The binder covers a largely helical face of a bacterial DUF2200 domain-containing protein. That surface has a hydrophobic patch, a histidine and a cysteine-bearing loop, along with acidic side chains and a good supply of lysines. The binder is an 82-residue minibinder that meets it mainly through helix 1, with helix 2 adding salt bridges. Every structure and every effect on binding described here is computed, not measured.

The target sequence is: MKPTPEHNEKIAKLTFAGVYPHYVTKVEKKGRTKEELHQVIEWLTGFDENKLNELIEEKATFKTFFEKADLNPNAHLITGVICGYRIEEIDNELTRQARYLDKLVDELAKGRKMEKILRKSEISPSASSGTKIGNQKFTL

The starting binder is: SLKKLKRKILKAIYNVMSKYFDRRIDKLNSRWNELIWELESAKQEGEPVSKIKALIREIDKVNKRKDKVDADFEAFMNALAA

Predicted structure:
Amino acid sequence: MKPTPEHNEKIAKLTFAGVYPHYVTKVEKKGRTKEELHQVIEWLTGFDENKLNELIEEKATFKTFFEKADLNPNAHLITGVICGYRIEEIDNELTRQARYLDKLVDELAKGRKMEKILRKSEISPSASSGTKIGNQKFTL
Amino acid sequence: SLKKLKRKILKAIYNVMSKYFDRRIDKLNSRWNELIWELESAKQEGEPVSKIKALIREIDKVNKRKDKVDADFEAFMNALAA
């Protein structure tokens, strides 16, 4: 989809409930779970499980969905290409927020670790205090 | 040593090919997302069943291409392990 004014209006009117089953199918095909999908959505939006289910049941538009969200302050750390555009270059706020969601779901389906998907504040105290409990483990 | 050099070469091959497969799957995932949003728009606007079926067929084609990329990557990984 191209970021035109008409495209932005179309996204605003689409329902989260319409897209949600496709997200579930996408992540489950890759061995991830619906619960992990909800973790990602809840991190981005600040919703709890009950609120998310309410918005699905009432067929909330993406406009209403993101208006009711308390968007994670680290959402701006979500960058890169999705749907043919760089997320950080999208000017329309609602369209950018929808692409944040698409990007996070894509990362989940690609098998990215949850701790890397859920962007952490760079201001948090550093874990570099040298606690090296875990041994290095790698798979080739 | 020859063992250390071999391991370094295999890691380099893995990194190059892994990036190649990532780029291929990323392009297909972007097309998939475009088609999903277009499909849901067509349903919500009450567009003809023939258009909805065409979009579903396109999504199916993209999914099959994604499966092929996954299979090719698995074959590469198996070859690298041998």
């Amino acid at each position: 989809m191209k970021p035109t004014p008409e495209h932005n209006e179309k996204i605003a009117k689409l329902t989260f409930a319409g897209v949600y089953p496709h997200y579930v199918t996408k992540v489950e095909k890759k061995g991830r779970t619906k619960e992990e999908l909800h973790q990602v959505i809840e991190w981005l939006t600040g919703f709890d499980e009950n609120k998310l289910n309410e918005l699905i049941e009432e067929k909330a538009t993406f406009k209403t969905f993101f208006e009711k969200a308390d968007l994670n302050p680290n959402a701006h750390l979500i960058t890169g290409v999705i749907c043919g555009y760089r997320i950080e270059e999208i000017d329309n706020e609602l369209t950018r927020q929808a692409r944040y969601l698409d990007k996070l779901v894509d990362e989940l389906a690609k098998g990215r670790k949850m701790e890397k998907i859920l962007r952490k504040s760079e201001i948090s105290p550093s874990a570099s205090s040298g606690t090296k409990i875990g041994n290095q483990k790698f798979t080739l | 040593s020859l063992k250390k050099l071999k391991r370094k070469i295999l890691k380099a091959i893995y990194n190059v090919m892994s990036k190649y497969f990532d780029r291929r799957i990323d392009k297909l995932n972007s097309r998939w997302n475009e088609l999903i949003w277009e499909l849901e728009s067509a349903k919500q606007e009450g567009e003809p069943v023939s258009k909805i079926k065409a979009l579903i067929r396109e999504i199916d084609k993209v999914n099959k291409r994604k499966d092929k990329v996954d299979a090719d990557f698995e074959a590469f990984m198996n070859a690298l392990a041998a």

At the outset, binder Trp37 lies against Ile11, Leu14, Phe62, Ala98 and Asp102 of the target, while binder Trp32, Ile36 and Glu40 gather around target His22. Substitutions are always in the binder, and each candidate is built on, and compared with, the best design so far, called the reference.

The first substitution, p.Glu34Tyr, is predicted to leave the binder about as potent as the starting reference. The glutamate on helix 1 rests against target Cys83, whereas the tyrosine only grazes it. Binder Glu38 picks up a salt bridge to target Lys10, but there is no net benefit and Glu34 stays.

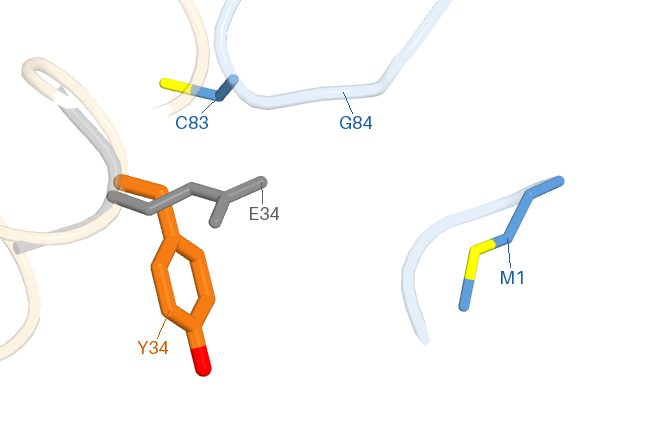
The p.Glu34Tyr site with target Met1, Cys83 and Gly84, showing the old side chain in gray, the new one in orange and target residues in blue. Each close-up shows one of several predicted models, with close polar atoms joined by dashes; the discussion ignores those that don't recur across predictions.

In silico, the p.Ser41Phe candidate's affinity improves over the reference. The serine on helix 1 hardly reaches target Lys10 and Leu14, while the phenylalanine lies against target Lys10 and Lys13, plausibly using their aliphatic stems as a hydrophobic surface. Binder Trp37 also trades target Phe62 and Asp102 for Arg99. This candidate becomes the reference.

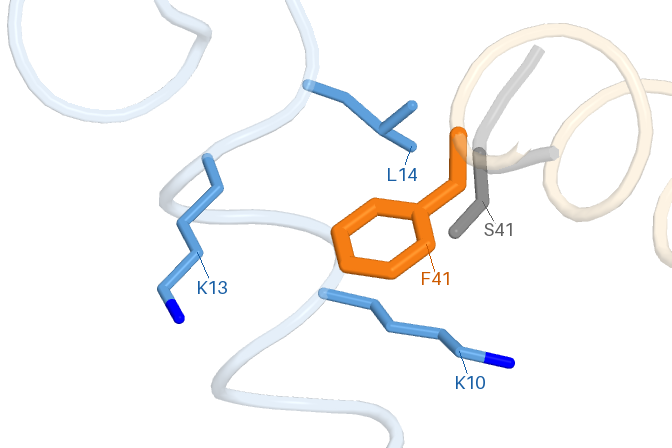
The p.Ser41Phe substitution beside target Lys10, Lys13 and Leu14.

By computation, p.Leu39Phe should lower affinity. Either side chain merely brushes target His22 from helix 1, yet the pose shifts. Binder Trp37 leaves target Arg99 for Val19 and Phe62, and binder Asp22 loses its salt bridge to target Lys110. The cost therefore seems indirect, and Leu39 is retained.

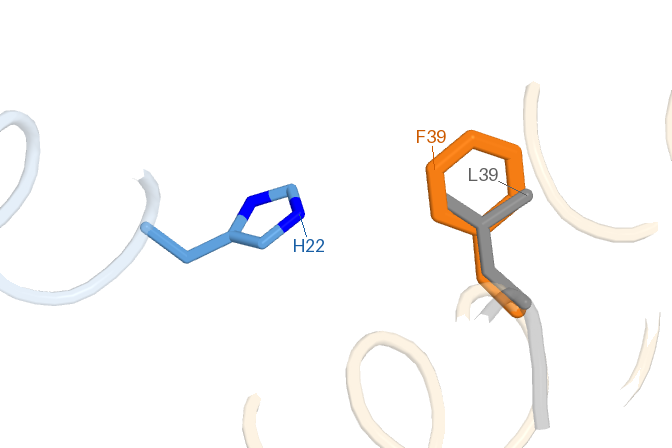
The p.Leu39Phe substitution next to target His22.

The p.Leu39His form is modelled to grip the target less tightly than the reference. Leucine's faint contact with target His22 disappears. Although binder Trp37 gains target Val19, binder Asp22 again parts from target Lys110, and binder Ser30 loses its hydrogen bond to the target's Cys83 backbone. Leucine stays, and may seat the helix better than either ring does.

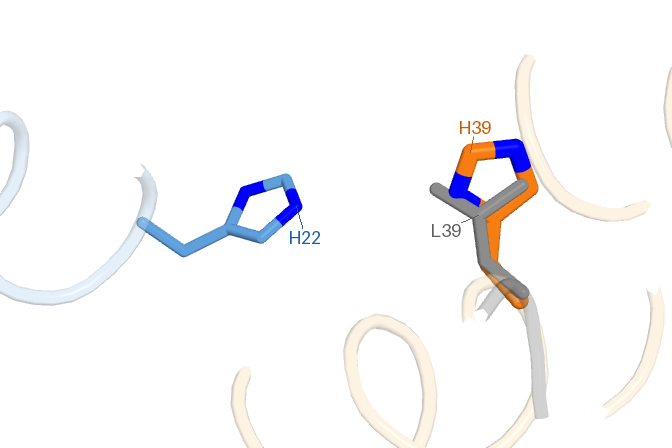
Target His22 alongside p.Leu39His.

With p.Asp67Tyr, p.Phe73Leu and p.Leu80Thr together on helix 2, the prediction is that the candidate binds worse. Tyr67 gives up the aspartate's salt bridge to target Lys29, position 73 has no lasting contact either way, and Thr80 loses a glancing touch on target Leu140. Binder Trp37 gains target Val19, but binder Asp22 and Phe41 let go of target Lys110 and Lys13, respectively. Lost charge pairing is a reasonable suspect, though no substitution is isolated, and none is kept.

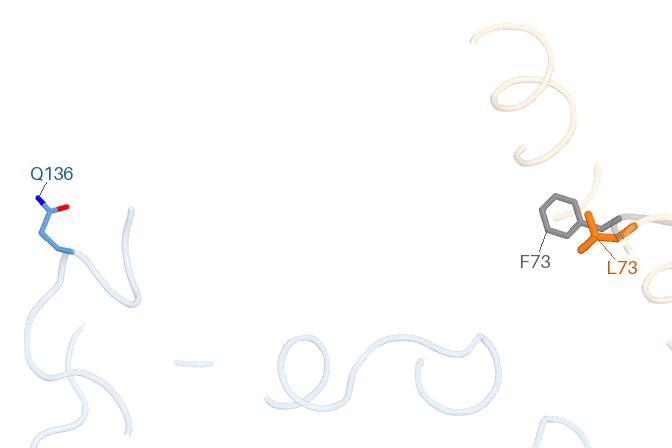
The p.Phe73Leu site, drawn with target Gln136.

Combining p.Tyr14Lys and p.Trp37Tyr is expected to make the binder more potent than the reference. Position 14 on helix 1 stays out of the interface. Tyr37 keeps the tryptophan's contacts with target Ile11, Leu14 and Arg99, adds Val19 and hydrogen-bonds to Asp102. A phenol seems well suited to a hydrophobic patch bordered by a carboxylate, although the credit belongs to the pair. Both enter the new reference.

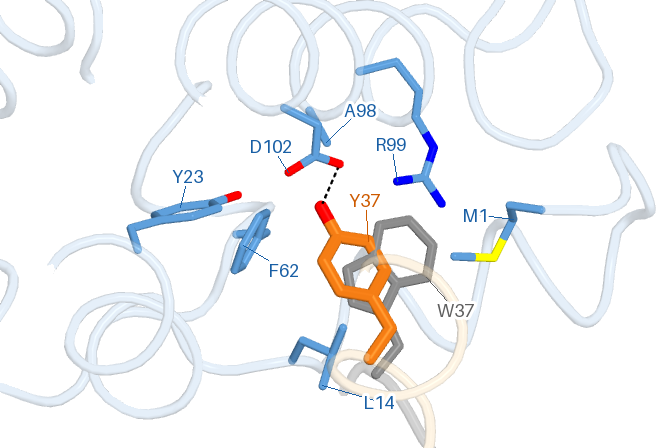
The p.Trp37Tyr substitution among target residues including Leu14, Phe62, Arg99 and Asp102.

For p.Glu34Pro with p.Glu40Arg, computed affinity falls far below the reference. Previously, binder Glu34 leans on target Cys83, and binder Glu40 sits against target Gly18 and His22, hydrogen-bonding to the histidine. Afterwards the binder cannot be placed reliably, so there are no new contacts to read. Proline may disrupt helix 1, and arginine puts a long cation in place of a hydrogen-bond acceptor. Either could be responsible, and both are discarded.

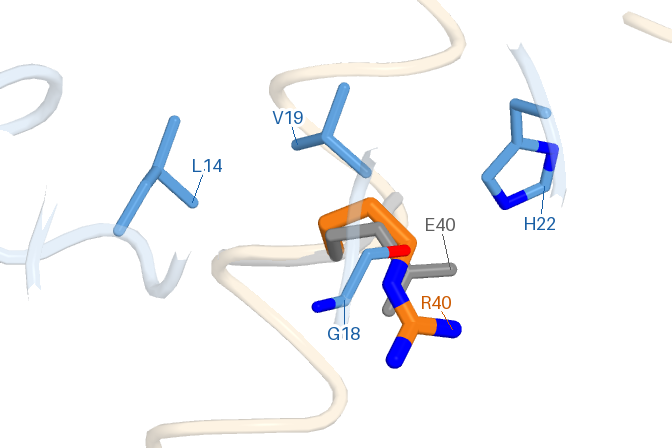
The p.Glu40Arg site with target Leu14, Gly18, Val19 and His22.

In silico, p.Lys14Tyr, p.Ile36Val and p.Lys66Ile together should raise affinity. The restored Tyr14 makes no persistent contact, and Val36 meets target His22 as isoleucine does. On helix 2, Ile66 removes a positive charge near target Lys26 and just reaches target Lys30. Binder Ile25 now contacts target Lys110, binder Asn29 hydrogen-bonds to target Lys26, and binder Asp67 pairs with target Lys30, while binder Glu38 loses target Lys10. Relief of repulsion is an attractive explanation, but it is not tested alone. The whole set passes into the reference.

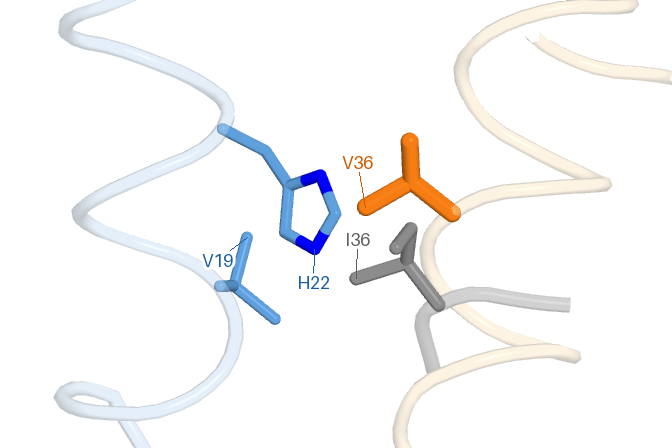
The p.Ile36Val substitution beside target Val19 and His22.

The p.Phe73Met form is predicted to hold the target about as tightly as the reference. Neither hydrophobic side chain engages the target consistently from this part of helix 2, which fits the result. Phe73 remains.

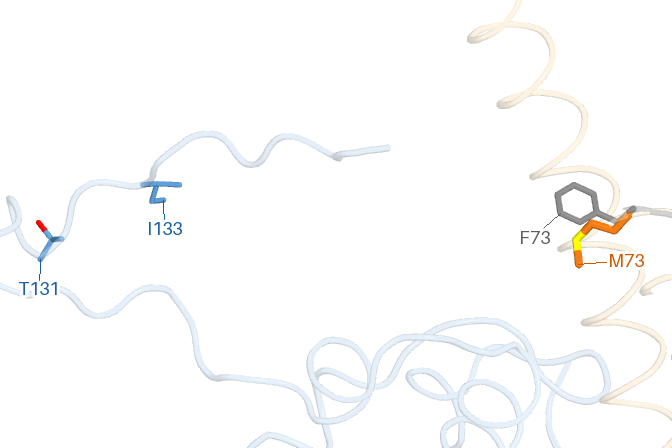
The p.Phe73Met site with target Thr131 and Ile133.

As for p.Met77Lys, the modelled candidate binds about the same. This helix 2 position has no stable target partner before or after, so the new charge apparently has little to act on. The reference is unchanged.

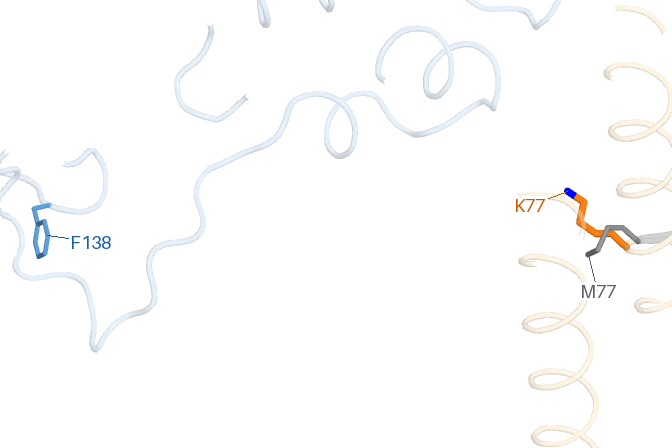
Target Phe138 shown with p.Met77Lys.

The substitution p.Asp22Arg is predicted to render the binder less potent. The aspartate on helix 1 forms a salt bridge with target Lys110, whereas arginine finds no regular partner, and binder Ile25 also comes off that lysine. Binder Asn29 gains a hydrogen bond to target Asp106 and binder Glu34 a salt bridge to target Arg99, but binder Asp26 now approaches the like charge of Asp106. Reversing the charge probably loosens the hold around Lys110, so Asp22 stays.

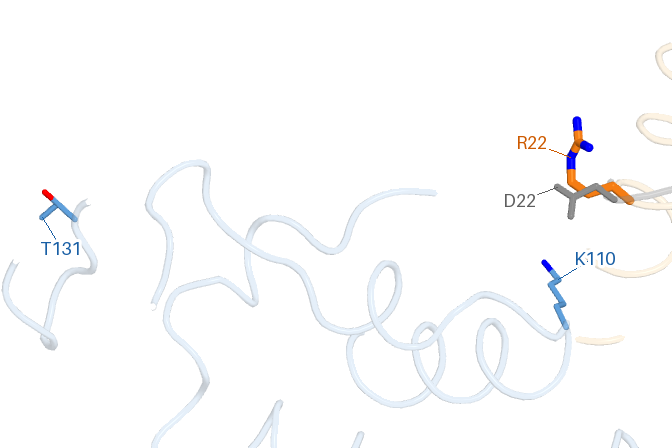
The p.Asp22Arg substitution with target Lys110 and Thr131.

In silico, the p.Asn29Tyr candidate's affinity is on par with the reference. The asparagine on helix 1 hydrogen-bonds to target Lys26 and touches Asp106; the tyrosine spreads across target Lys26, Asp106, Ala109 and Lys110. Broader packing may simply offset the lost hydrogen bond, and the substitution is not adopted.

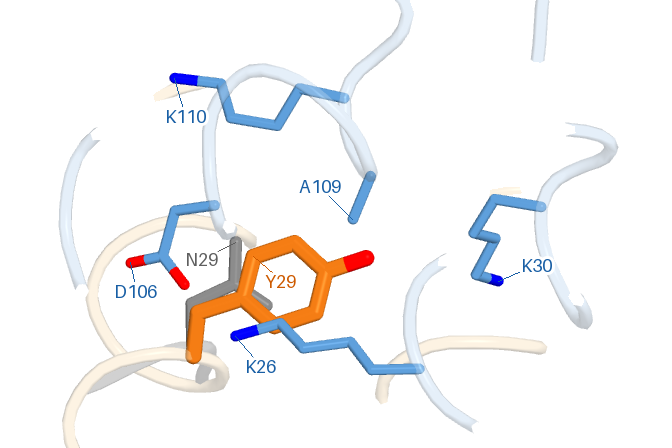
The p.Asn29Tyr site among target Lys26, Lys30, Asp106, Ala109 and Lys110.

Together, p.Gln44Leu and p.Asn63Leu should leave computed affinity much as it is. On helix 1, Leu44 rests on target Lys13 and Leu14 but cannot make glutamine's hydrogen bonds to the backbone of Lys13 and Thr15. On helix 2, Leu63 firms up a marginal contact with target Lys29. Binder Asn33 and Phe41 gain contacts while binder Tyr37 and Glu40 lose some. It looks like an even exchange, and neither is kept.

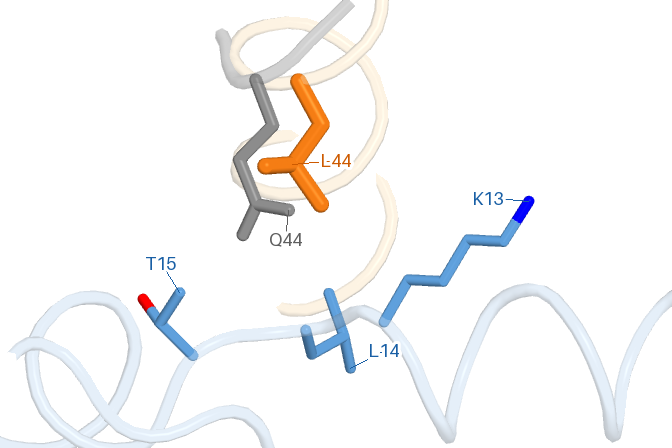
The p.Gln44Leu substitution beside target Lys13, Leu14 and Thr15.

The p.Phe41Ser form, a reversion, is modelled to grip about as tightly as the reference. The ring's packing against target Lys10, Lys13 and Leu14 dwindles to light contact with Lys10 and Leu14, while binder Asn33 gains a hydrogen bond to target Asp106. Phenylalanine's earlier advantage thus seems to depend on context, perhaps because the intervening substitutions make it less necessary. The reference keeps Phe41.

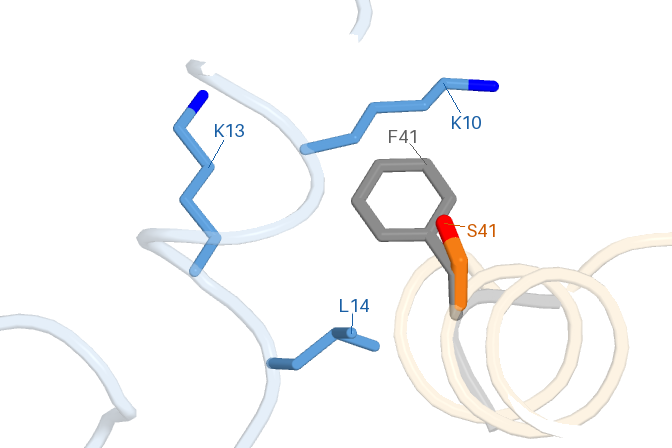
Target Lys10, Lys13 and Leu14 around p.Phe41Ser.

Take p.Lys11Phe, p.Asn33Ser and p.Leu80Gln together, and predicted binding is about the same. Binder positions 11 and 80 are out of contact in both forms. On helix 1, Ser33 gives up asparagine's hydrogen bonds to target Arg99 and Asp102, and only skims those residues, Cys83 and Asp106. The contacts do not explain why that loss is tolerated. The reference stands.

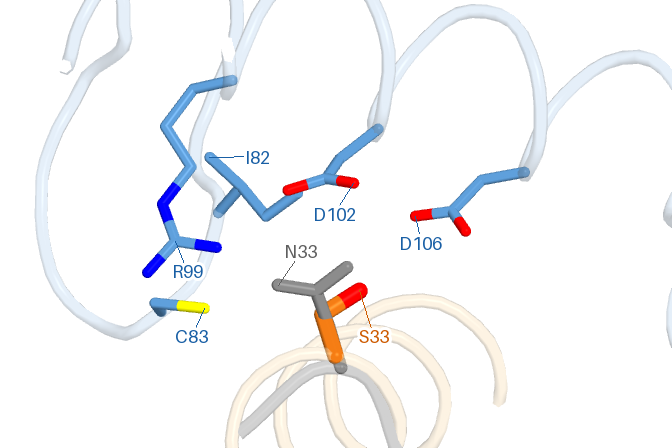
The p.Asn33Ser site with target Ile82, Cys83, Arg99, Asp102 and Asp106.

The pair p.Ser30Asp and p.Val36Ile is expected to leave the binder similarly potent. Asp30 on helix 1 preserves the hydrogen bond to the target's Cys83 backbone and adds packing against Ile82, but brings its charge near target Asp106, to which binder Asn33 now hydrogen-bonds. Ile36 contacts target His22 as valine does, suggesting that either branched side chain serves. Neither is carried forward.

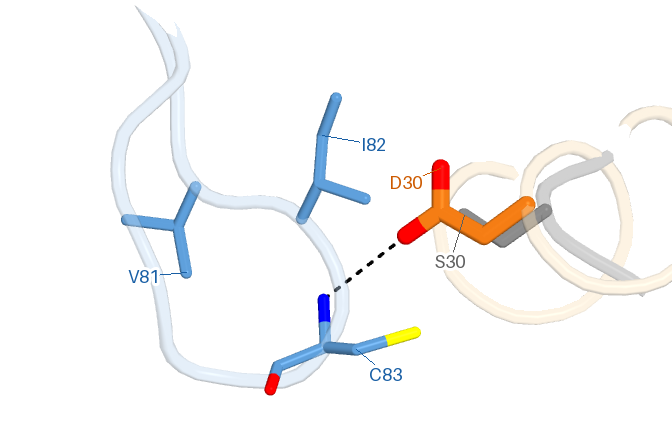
The p.Ser30Asp substitution beside target Val81, Ile82 and Cys83.

With p.Ser18Asp and p.Glu34Leu, both on helix 1, computed affinity is level with the reference. Binder position 18 has no sustained target contact, and Leu34 lies against target Cys83 much as glutamate does. That contact apparently needs no charge, and the reference is retained.

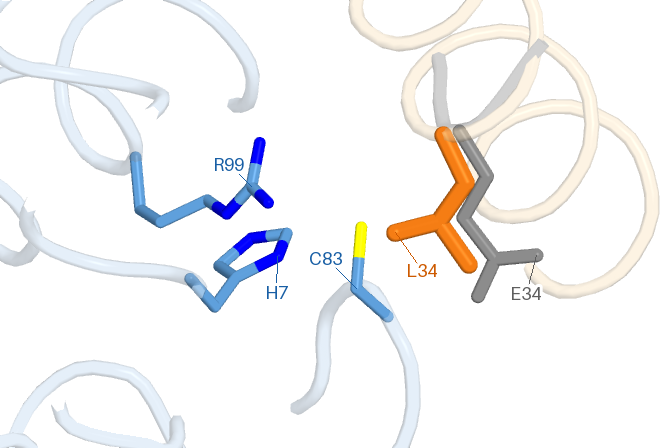
The p.Glu34Leu site with target His7, Cys83 and Arg99.

In silico, p.Ser30Ala, p.Asn33His and p.Gln44Met should not appreciably alter affinity. Ala30 and Met44 still touch target Cys83 and Lys13, respectively, but forfeit the hydrogen bonds to the target backbone. His33 bonds to target Asp102 and Asp106 in place of Arg99 and Asp102. Among other adjustments, binder Glu45 pairs with target Lys10, while binder Glu34 and Glu40 lose packing. Gains and losses may cancel, and the set is left behind.

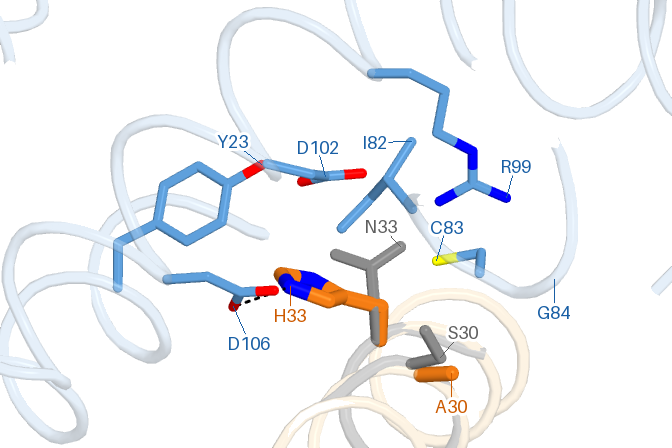
The p.Asn33His and p.Ser30Ala substitutions with target residues including Ile82, Cys83, Arg99, Asp102 and Asp106.

The p.Phe41His form is predicted to grip about as tightly as the reference. The smaller, more polar ring keeps target Lys10 but loses packing against Lys13 and Leu14, and binder Asn33 gains a hydrogen bond to target Asp106. Like the serine reversion, this suggests a tolerant position in the present background. Phe41 stays.

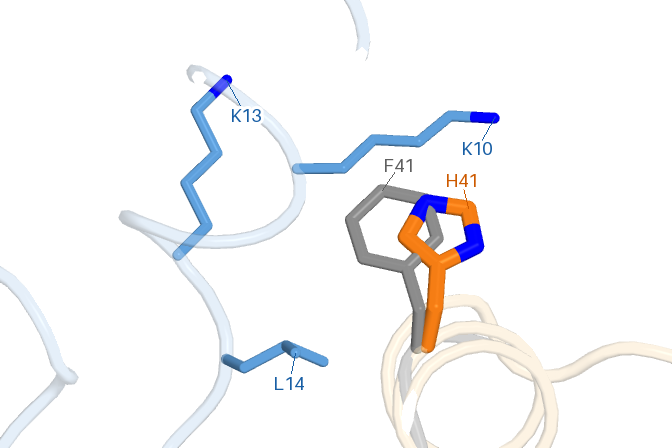
The p.Phe41His substitution beside target Lys10, Lys13 and Leu14.

The best design overall is the reference carrying p.Ile36Val, p.Trp37Tyr, p.Ser41Phe and p.Lys66Ile. It is predicted to bind far better than the starting binder, and its interface is modelled with confidence.

Its sequence is: SLKKLKRKILKAIYNVMSKYFDRRIDKLNSRWNELVYELEFAKQEGEPVSKIKALIREIDKVNKRIDKVDADFEAFMNALAA

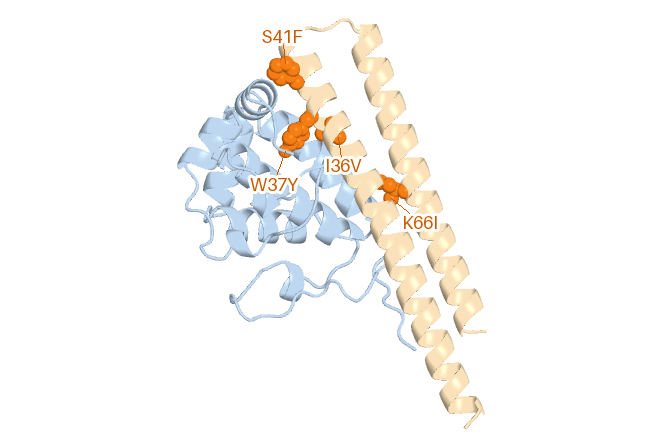
The whole final complex, with the target in pale blue, the binder in pale orange and the side chains that differ from the start as orange spheres.

What the predictions favor against this target is a helix with an aromatic centre, supported by acidic side chains. Binder Tyr37 covers target Ile11, Leu14, Val19 and Phe62 while hydrogen-bonding to Asp102. Around target His22, the binder offers Trp32, a branched hydrophobe at 36 and a hydrogen-bonding Glu40. Binder Asp22 and Asp26 pair with target Lys110, and binder Asp67 and Asp70 serve the target's Lys29 and Lys30 patch. Of these acids, Asp22 has the most direct support, and its salt bridge is repeatedly missing from candidates predicted to bind worse.

Phenylalanine at binder position 41 helps in the starting background but appears dispensable later. Binder positions 29, 30, 33 and 44 tolerate the replacements tried, and 34 accepts tyrosine or leucine, all without gain. The predictions favor keeping Leu39 over either ring tested, despite its scant contact, and argue against arginine at 22. With the caution due to combined substitutions, they also favor an uncharged side chain at 66 and a retained acid at 67, and they weigh heavily against pairing proline at 34 with arginine at 40.